Designing a minibinder against a SUKH-3 immunity protein

The target was a SUKH-3 immunity protein from Actinomycetes, possibly a single domain of it: MAGSNSPILGDDPSVERALRQAGWTPGRRIDVTTWISMLEQAGYEMHDTALRVWAEFGNLRIRSSEGCDPPSNLMIDPADGCIDSVEECRTLSDNLSMRYFPLGMWSNQFRCYIGADSSVVAASVDTIWRLGPTFADALHYVVEGDETSSHEEIVTWLQPGPPRRKK

The starting design was a 66-residue minibinder: MDREERRKRRREYREIQKEIVKEFLEDNKGLDDDDLREAYRELHRASRRLFYEADEALEERVRRRR

Computed backbone of the complex, before any changes:
């Protein structure tokens, strides 16, 4: 049986540990047909990048390590996370020039999307968080965090435009 | 808890978050860009911690049922 490695994952022991604690094993595959039906009815298009991630990692709640501050988790349930947010996804896709697709919820607060290039962004209200340039990198950020750089960005309605003046 | 109830709770949380962000922006509209970014980062980190802790407490109650 193949599946001792995931082509989606890198070689990252902390991510693998978090995934196994969530119930992942090499070769994991779930049936995603209900999600495809639900999300197409909501107005989403499907893409192989998202479908592969759902099939291998769907229904997992991936938790941050004890040292991560603030703690976080990623729940990979694209319908539960994103069924109501087609227009948000389209807005993100247009503004970030990437085709995004549903992924789930980050820390039960941010809706999470995966791009055709496997990048992962989370969004809430007027902030986006770039969790990683690949799904594997996004899992690393969820699990370990990153205190050395900022991943949050104010979106365009607060955009870094002309310098603001104090009242 | 079924999926529809969970989504309802998330919509309620998101409405609370919208109000917090709206009030934050109004209260801080006089800050320069750097101060605003830092204050916003702090708000979002605190918000993430609060909602994470609430979510964990709910899941713990569900897990204790037999």
């Amino acid at each position: 049986m193949a599946g001792s490695n995931s082509p989606i994952l890198g070689d990252d022991p902390s991510v693998e540990r978090a995934l196994r604690q969530a119930g992942w094993t090499p070769g994991r595959r779930i049936d995603v047909t209900t999600w495809i039906s639900m999300l197409e009815q909501a107005g989403y298009e499907m893409h192989d990048t998202a479908l592969r991630v759902w099939a291998e990692f769907g229904n997992l709640r991936i938790r941050s390590s004890e040292g991560c501050d603030p703690p976080s988790n990623l729940m990979i349930d694209p319908a539960d996370g994103c069924i109501d947010s087609v227009e948000e996804c389209r807005t993100l896709s247009d503004n970030l020039s990437m085709r995004y697709f549903p992924l789930g919820m980050w820390s039960n607060q941010f809706r999470c999307y995966i791009g055709a290039d496997s990048s992962v962004v989370a969004a809430s209200v007027d902030t986006i968080w770039r969790l990683g340039p690949t799904f594997a990198d996004a899992l690393h950020y969820v699990v370990e965090g990153d205190e050395t750089s900022s991943h949050e960005e104010i979106v365009t309605w607060l955009q870094p435009g002309p310098p603001r003046r104090k009242k | 808890m079924d999926r529809e109830e969970r989504r309802k709770r998330r919509r309620e949380y998101r409405e609370i978050q919208k109000e917090i962000v709206k009030e934050f922006l109004e209260d801080n509209k006089g800050l320069d860009d750097d101060d605003l970014r830092e204050a916003y980062r702090e708000l979002h980190r605190a918000s993430r911690r609060l909602f994470y802790e609430a979510d964990e407490a709910l899941e713990e109650r569900v897990r204790r049922r037999r």

All structures and binding effects here were computed, not measured.

The first trial made R45E and R48E in the binder's second helix. The starting design had no reliable placement on the target, so its residues had no known partners. The variant was expected to be a weaker binder and was dropped. It too lacked a dependable pose, leaving the cost of the charge reversals unexplained.

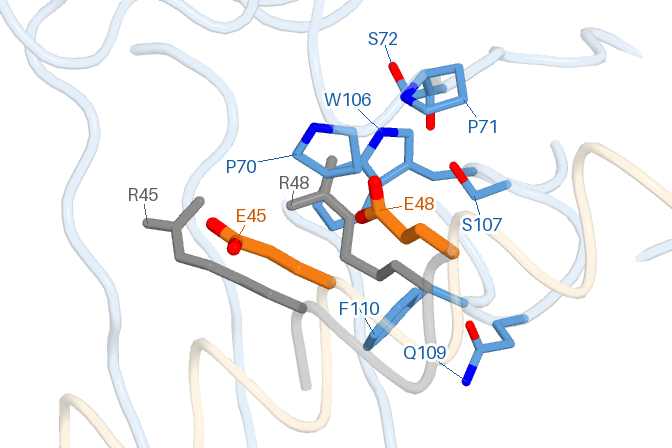
R45E and R48E near target Pro70, Trp106 and Phe110, with old side chains gray, new ones orange and target residues blue. Throughout, dashed lines are the polar contacts of just the one model drawn; the discussion ignores those that don't recur across predictions.

R7H came next, in the first helix. Predicted binding stayed about level. The histidine hydrogen-bonded to the backbone of target Asp80, apparently too little to matter, and was not kept.

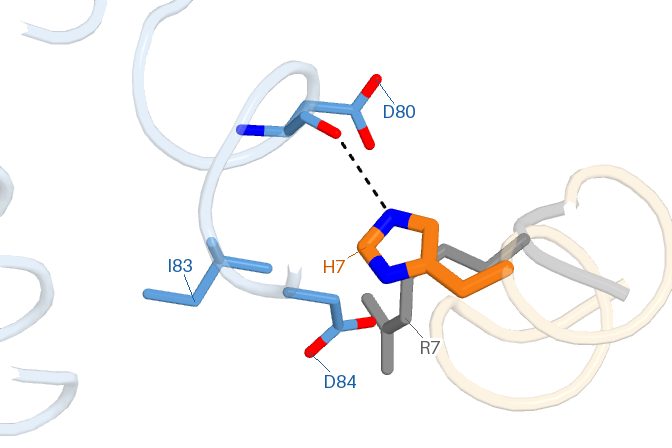
R7H near target Asp80, Ile83 and Asp84, with the old binder overlaid on the new pose.

With R41H, in the second helix, the calculation again showed no preference. The new ring lay against target Glu152 and hydrogen-bonded to it, but the starting sequence remained the working design.

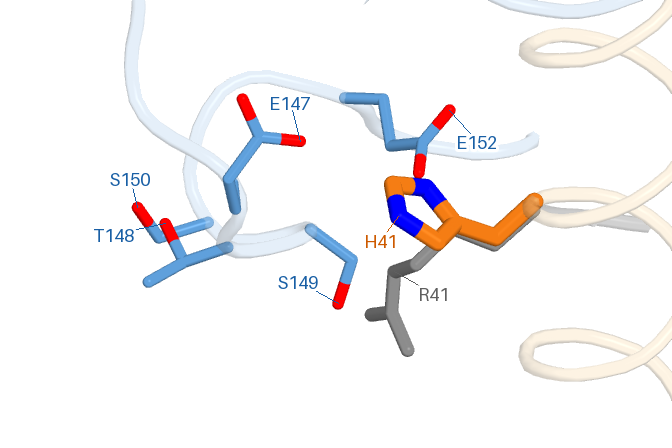
R41H near target Ser150 and Glu152.

Q17Y put an aromatic ring in the first helix. Expected binding hardly moved, although the tyrosine rested on target Val125, and the replacement was set aside.

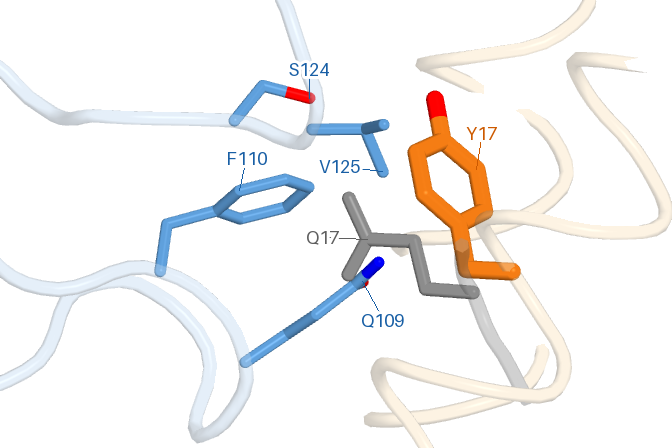
Q17Y near target Gln109 and Val125.

V21I and E59D altered a side chain in each helix. By the model, the variant was about as likely to bind, and it was not adopted. The isoleucine reached target Val125, while the aspartate found no lasting partner.

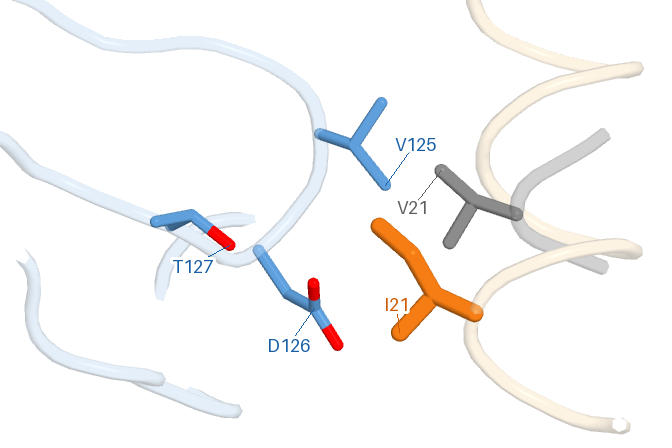
V21I near target Val125, Asp126 and Thr127.

R3L and R49T removed an arginine from each helix. The pair was predicted to impair binding and was discarded. No credible pose emerged to suggest why.

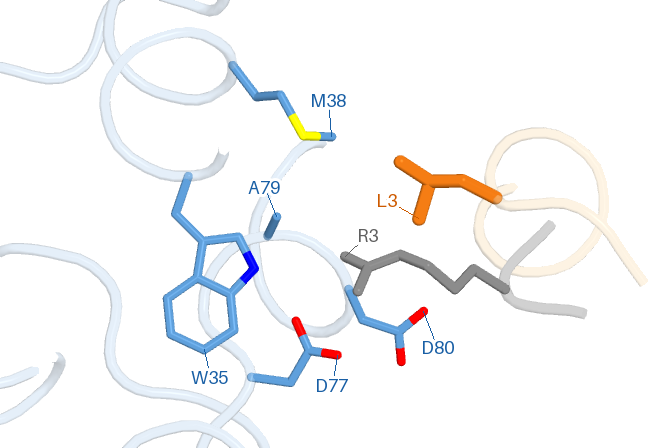
R3L near target Met38, Ala79 and Asp80.

Y40K and Y52F replaced both tyrosines of the second helix. The calculation was indifferent, the binder's position stayed uncertain, and neither replacement was retained.

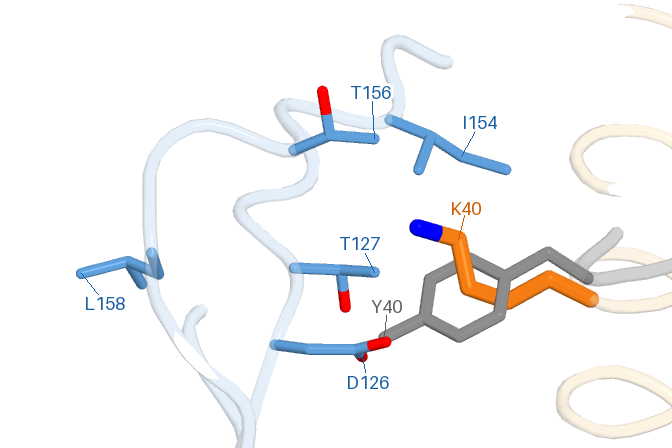
Y40K near target Asp126 and Thr127.

L31V and D32Y changed the loop between the helices. Predicted binding was much the same. The tyrosine touched target Val155, the valine made no consistent contact, and the working design stayed as it was.

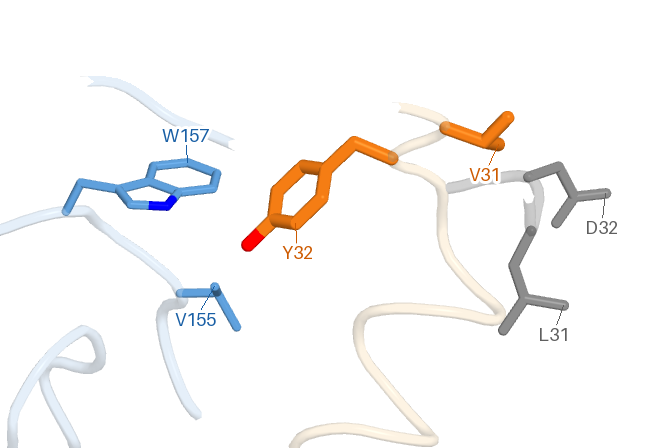
L31V and D32Y near target Val155 and Trp157, with the old binder overlaid on the new pose.

The next trial combined R3Y and L25K, near opposite ends of the first helix. This variant was expected to be a much stronger binder and became the working design. Binder Tyr3 settled against target Met38, Ala79 and Ile83, a greasy patch suited to a ring, while binder Lys25 formed a salt bridge with target Asp126. Holding both ends may have fixed the helix in place, though neither replacement was tested alone.

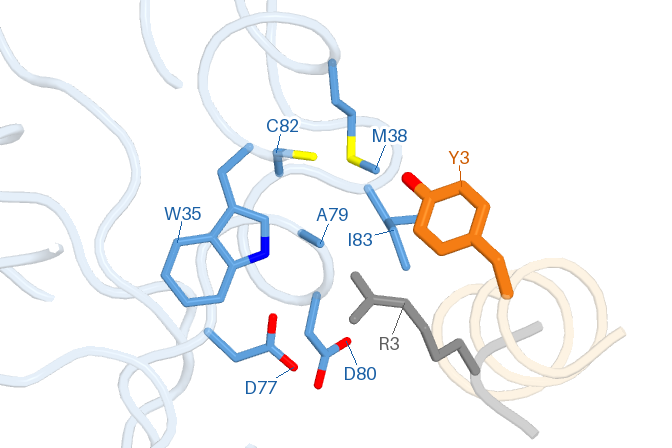
R3Y near target Met38, Ala79 and Ile83.

R6K and Y40H followed. Binder Arg6 had paired with target Asp77 and leaned on Asp80 and Ile83, while binder Tyr40 had hydrogen-bonded to target Asp126 and touched Thr127. The replacements were predicted to improve binding, and both were carried forward. The lysine preserved the salt bridge, and the histidine kept the hydrogen bond while meeting target Val155 and Trp157. Binder Arg45 also gained a salt bridge to target Asp69. The smaller ring may have fitted better, but the credit could not be divided.

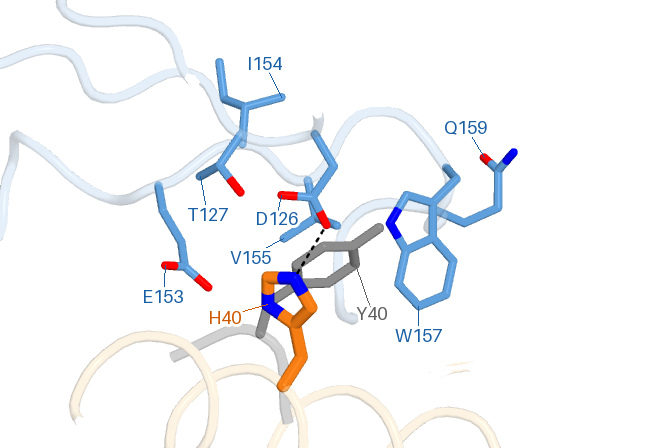
Y40H near target Asp126, Val155 and Trp157.

Q17F and R45I exchanged polar side chains for hydrophobic ones. Binder Gln17 had hydrogen-bonded to the backbone of target Gln109 and lain against that residue and Val125. Binder Arg45 had bonded to target Asp69 through both charge and backbone, and touched Pro70. The calculation strongly disfavored the pair, which was dropped. The phenylalanine kept only target Val125 and the isoleucine only Pro70, so lost polar bonds were a plausible cause.

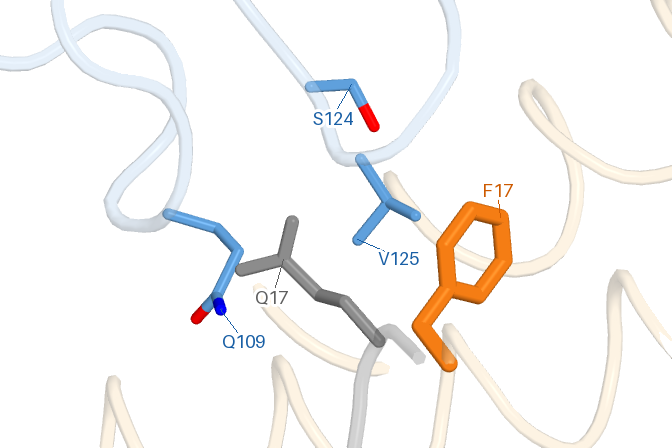
Q17F near target Gln109, Ser124 and Val125.

Q17K then changed that same glutamine, the partner of target Gln109 and Val125, by itself. It was predicted to weaken binding sharply and was not kept. The lysine hydrogen-bonded to target Ser124 and still touched Val125, but left Gln109, and binder Arg10 and Tyr13 loosened their hold on target Asn108. Glutamine probably helped seat the helix against this stretch. Tyrosine had been neutral here, but in a design with no settled pose to lose.

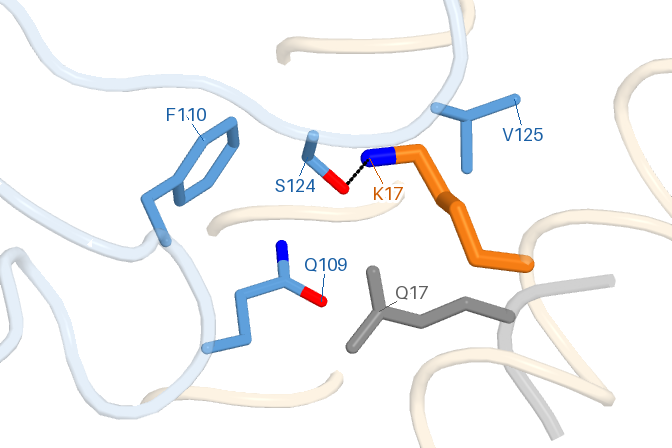
Q17K near target Gln109, Ser124 and Val125.

F51W enlarged a ring in the second helix. Binder Phe51 had sat against target Asn108 and Gln109, with a backbone hydrogen bond to Asn108. By the model, the variant was less likely to bind, so phenylalanine stayed. Tryptophan touched the same residues without the hydrogen bond, perhaps because its bulk held the helix away.

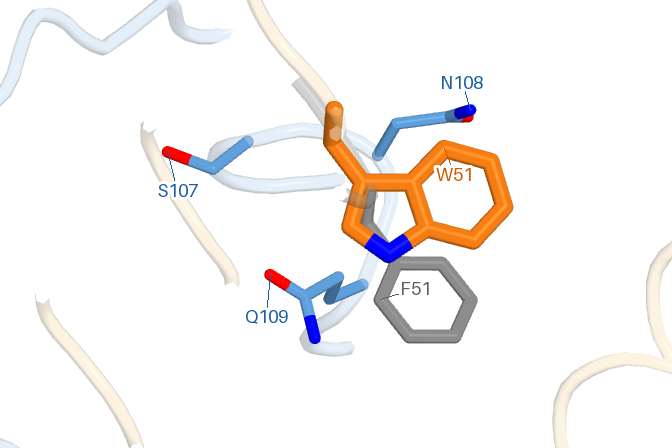
F51W near target Asn108 and Gln109.

R10E and D55N altered a charge on each helix. Binder Arg10 had formed a salt bridge with target Asp80, hydrogen-bonded to Asn108 and stretched along Ile83 and Met105. Binder Asp55 had paired with target Arg61, hydrogen-bonded to Asn73 and touched Asn108. The result was expected to be a far weaker binder and was discarded. The glutamate found target Arg111 but lost the arginine's partners, and the asparagine retained only Asn108. The new salt bridge apparently could not replace the old networks.

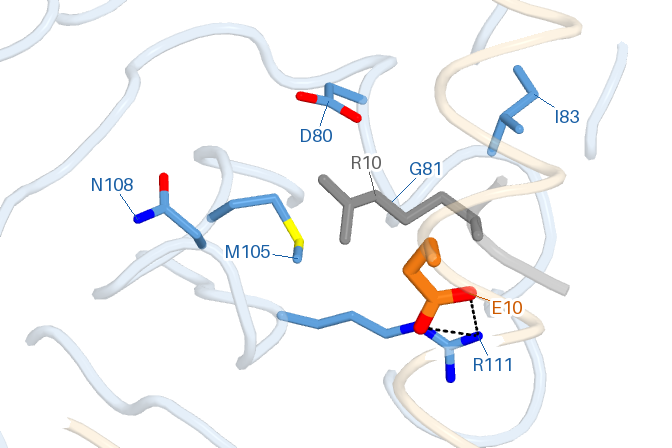
R10E near target Asp80, Asn108 and Arg111.

R48M replaced a second-helix arginine that had rested on target Pro70 and Trp106 without any salt bridge. The calculation favored it, and it entered the working design. Methionine kept those neighbors and added target Ser107 and Phe110, although hydrogen bonds from binder His44, Ser47 and Glu56 disappeared. This largely hydrophobic patch probably suited a flexible, uncharged side chain, consistent with the earlier poor showing of the pair containing R48E.

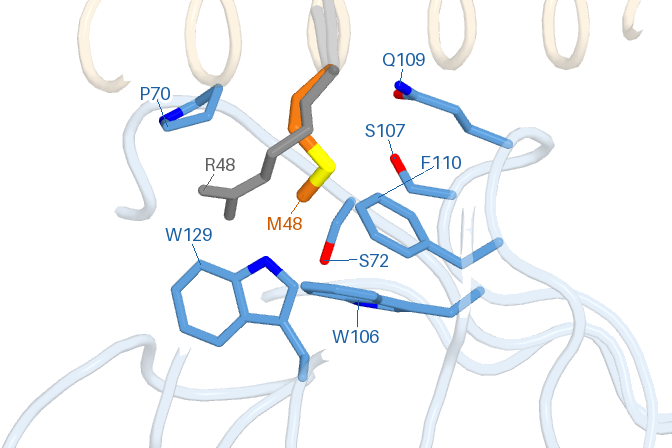
R48M near target Pro70, Trp106 and Phe110.

R37Y and D55M were tried together. Binder Arg37 had hydrogen-bonded to the backbone of target Gln159, and binder Asp55 still held target Arg61, Asn73 and Asn108. The pair was predicted to impair binding severely and was dropped. The tyrosine lay on target Val155 and Leu158, but the methionine had no stable partner. The added packing seemingly did not repay the lost polar bonds.

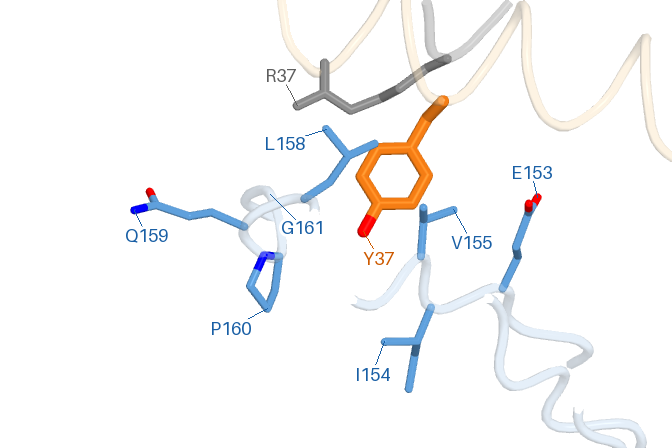
R37Y near target Val155, Leu158 and Gln159.

F51M and D55V replaced neighbors a helical turn apart, both of which had touched target Asn108, with the aspartate also bridging to target Arg61. By the model, this variant was much less likely to bind, and it was set aside. The pose shifted, and although both new side chains still met target Asn108, the hydrogen bonds and salt bridge were gone. Every variant lacking binder Asp55 had fared badly, suggesting that its charge mattered, though each carried another replacement.

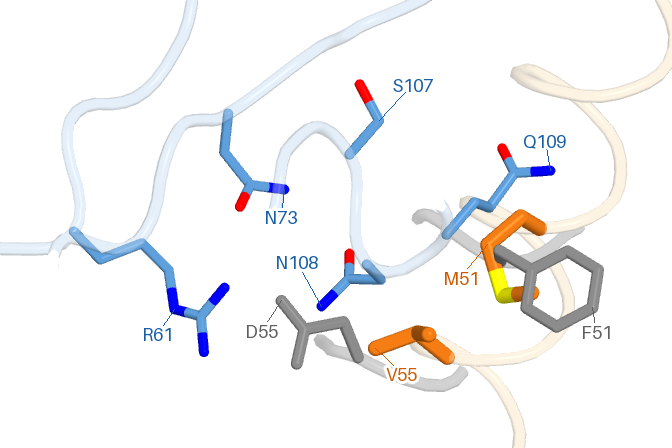
F51M and D55V near target Arg61, Asn73 and Asn108.

K25F and S47A changed one residue per helix. Binder Lys25 by then lay against target Trp157, while binder Ser47 only grazed target Gln109. The calculation heavily disfavored the pair, and it was not kept. The phenylalanine met target Pro163 instead, the alanine had no regular contact, and binder Lys6 lost its bridge to target Asp77. The binder had moved, perhaps drawn by the new ring, but the contacts did not settle the cause.

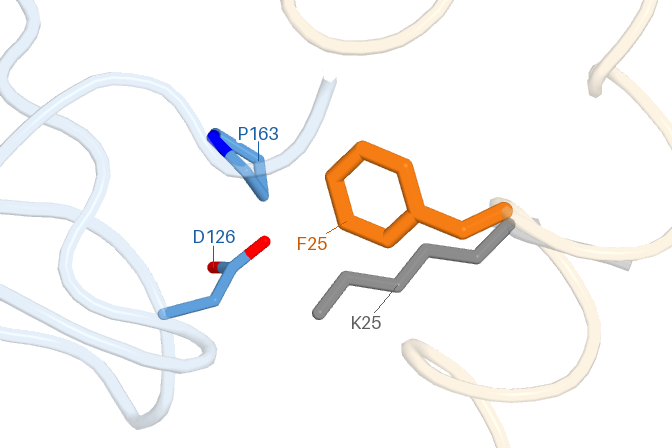
K25F near target Asp126 and Pro163, with the old binder overlaid on the new pose.

The best design carried R3Y, R6K, L25K, Y40H and R48M, had a confidently modelled interface, and was expected to be a far stronger binder than the start: MDYEEKRKRRREYREIQKEIVKEFKEDNKGLDDDDLREAHRELHRASMRLFYEADEALEERVRRRR

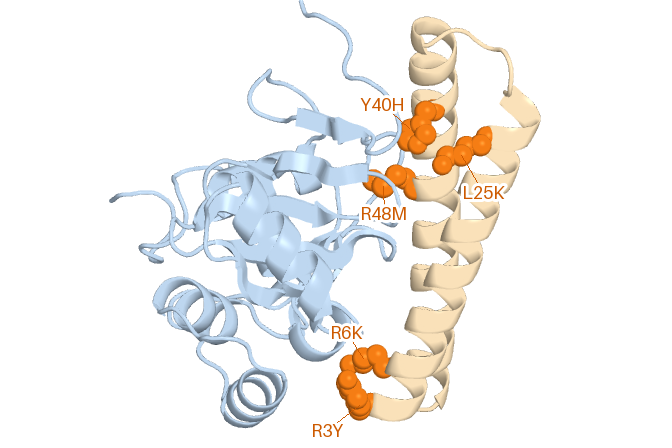
The final complex, with the target pale blue, the binder pale orange and side chains differing from the start as orange spheres.

Overall, the predictions favored matching the target's charges. Binder Lys6, Arg9, Arg10, Arg11 and Arg14 faced target Asp77, Asp80, Asp84 and Glu88, and binder Arg45 and Arg49 faced target Asp69. Acidic side chains at binder positions 55, 56 and 59 answered target Arg61 and Arg63. Around target Asn108 and Gln109, the preferred binder residues were Arg10, Gln17, Phe51 and Asp55.

On the hydrophobic patches, the calculations favored binder Met48 against target Pro70, Trp106 and Phe110. As parts of pairs, they also favored binder Tyr3 by target Ile83, binder Lys25 by target Trp157, and binder His40 between target Asp126 and Val155. They argued against lysine at binder position 17, a bulkier ring at 51 and, less directly, giving up the charges at 10, 45 and 55.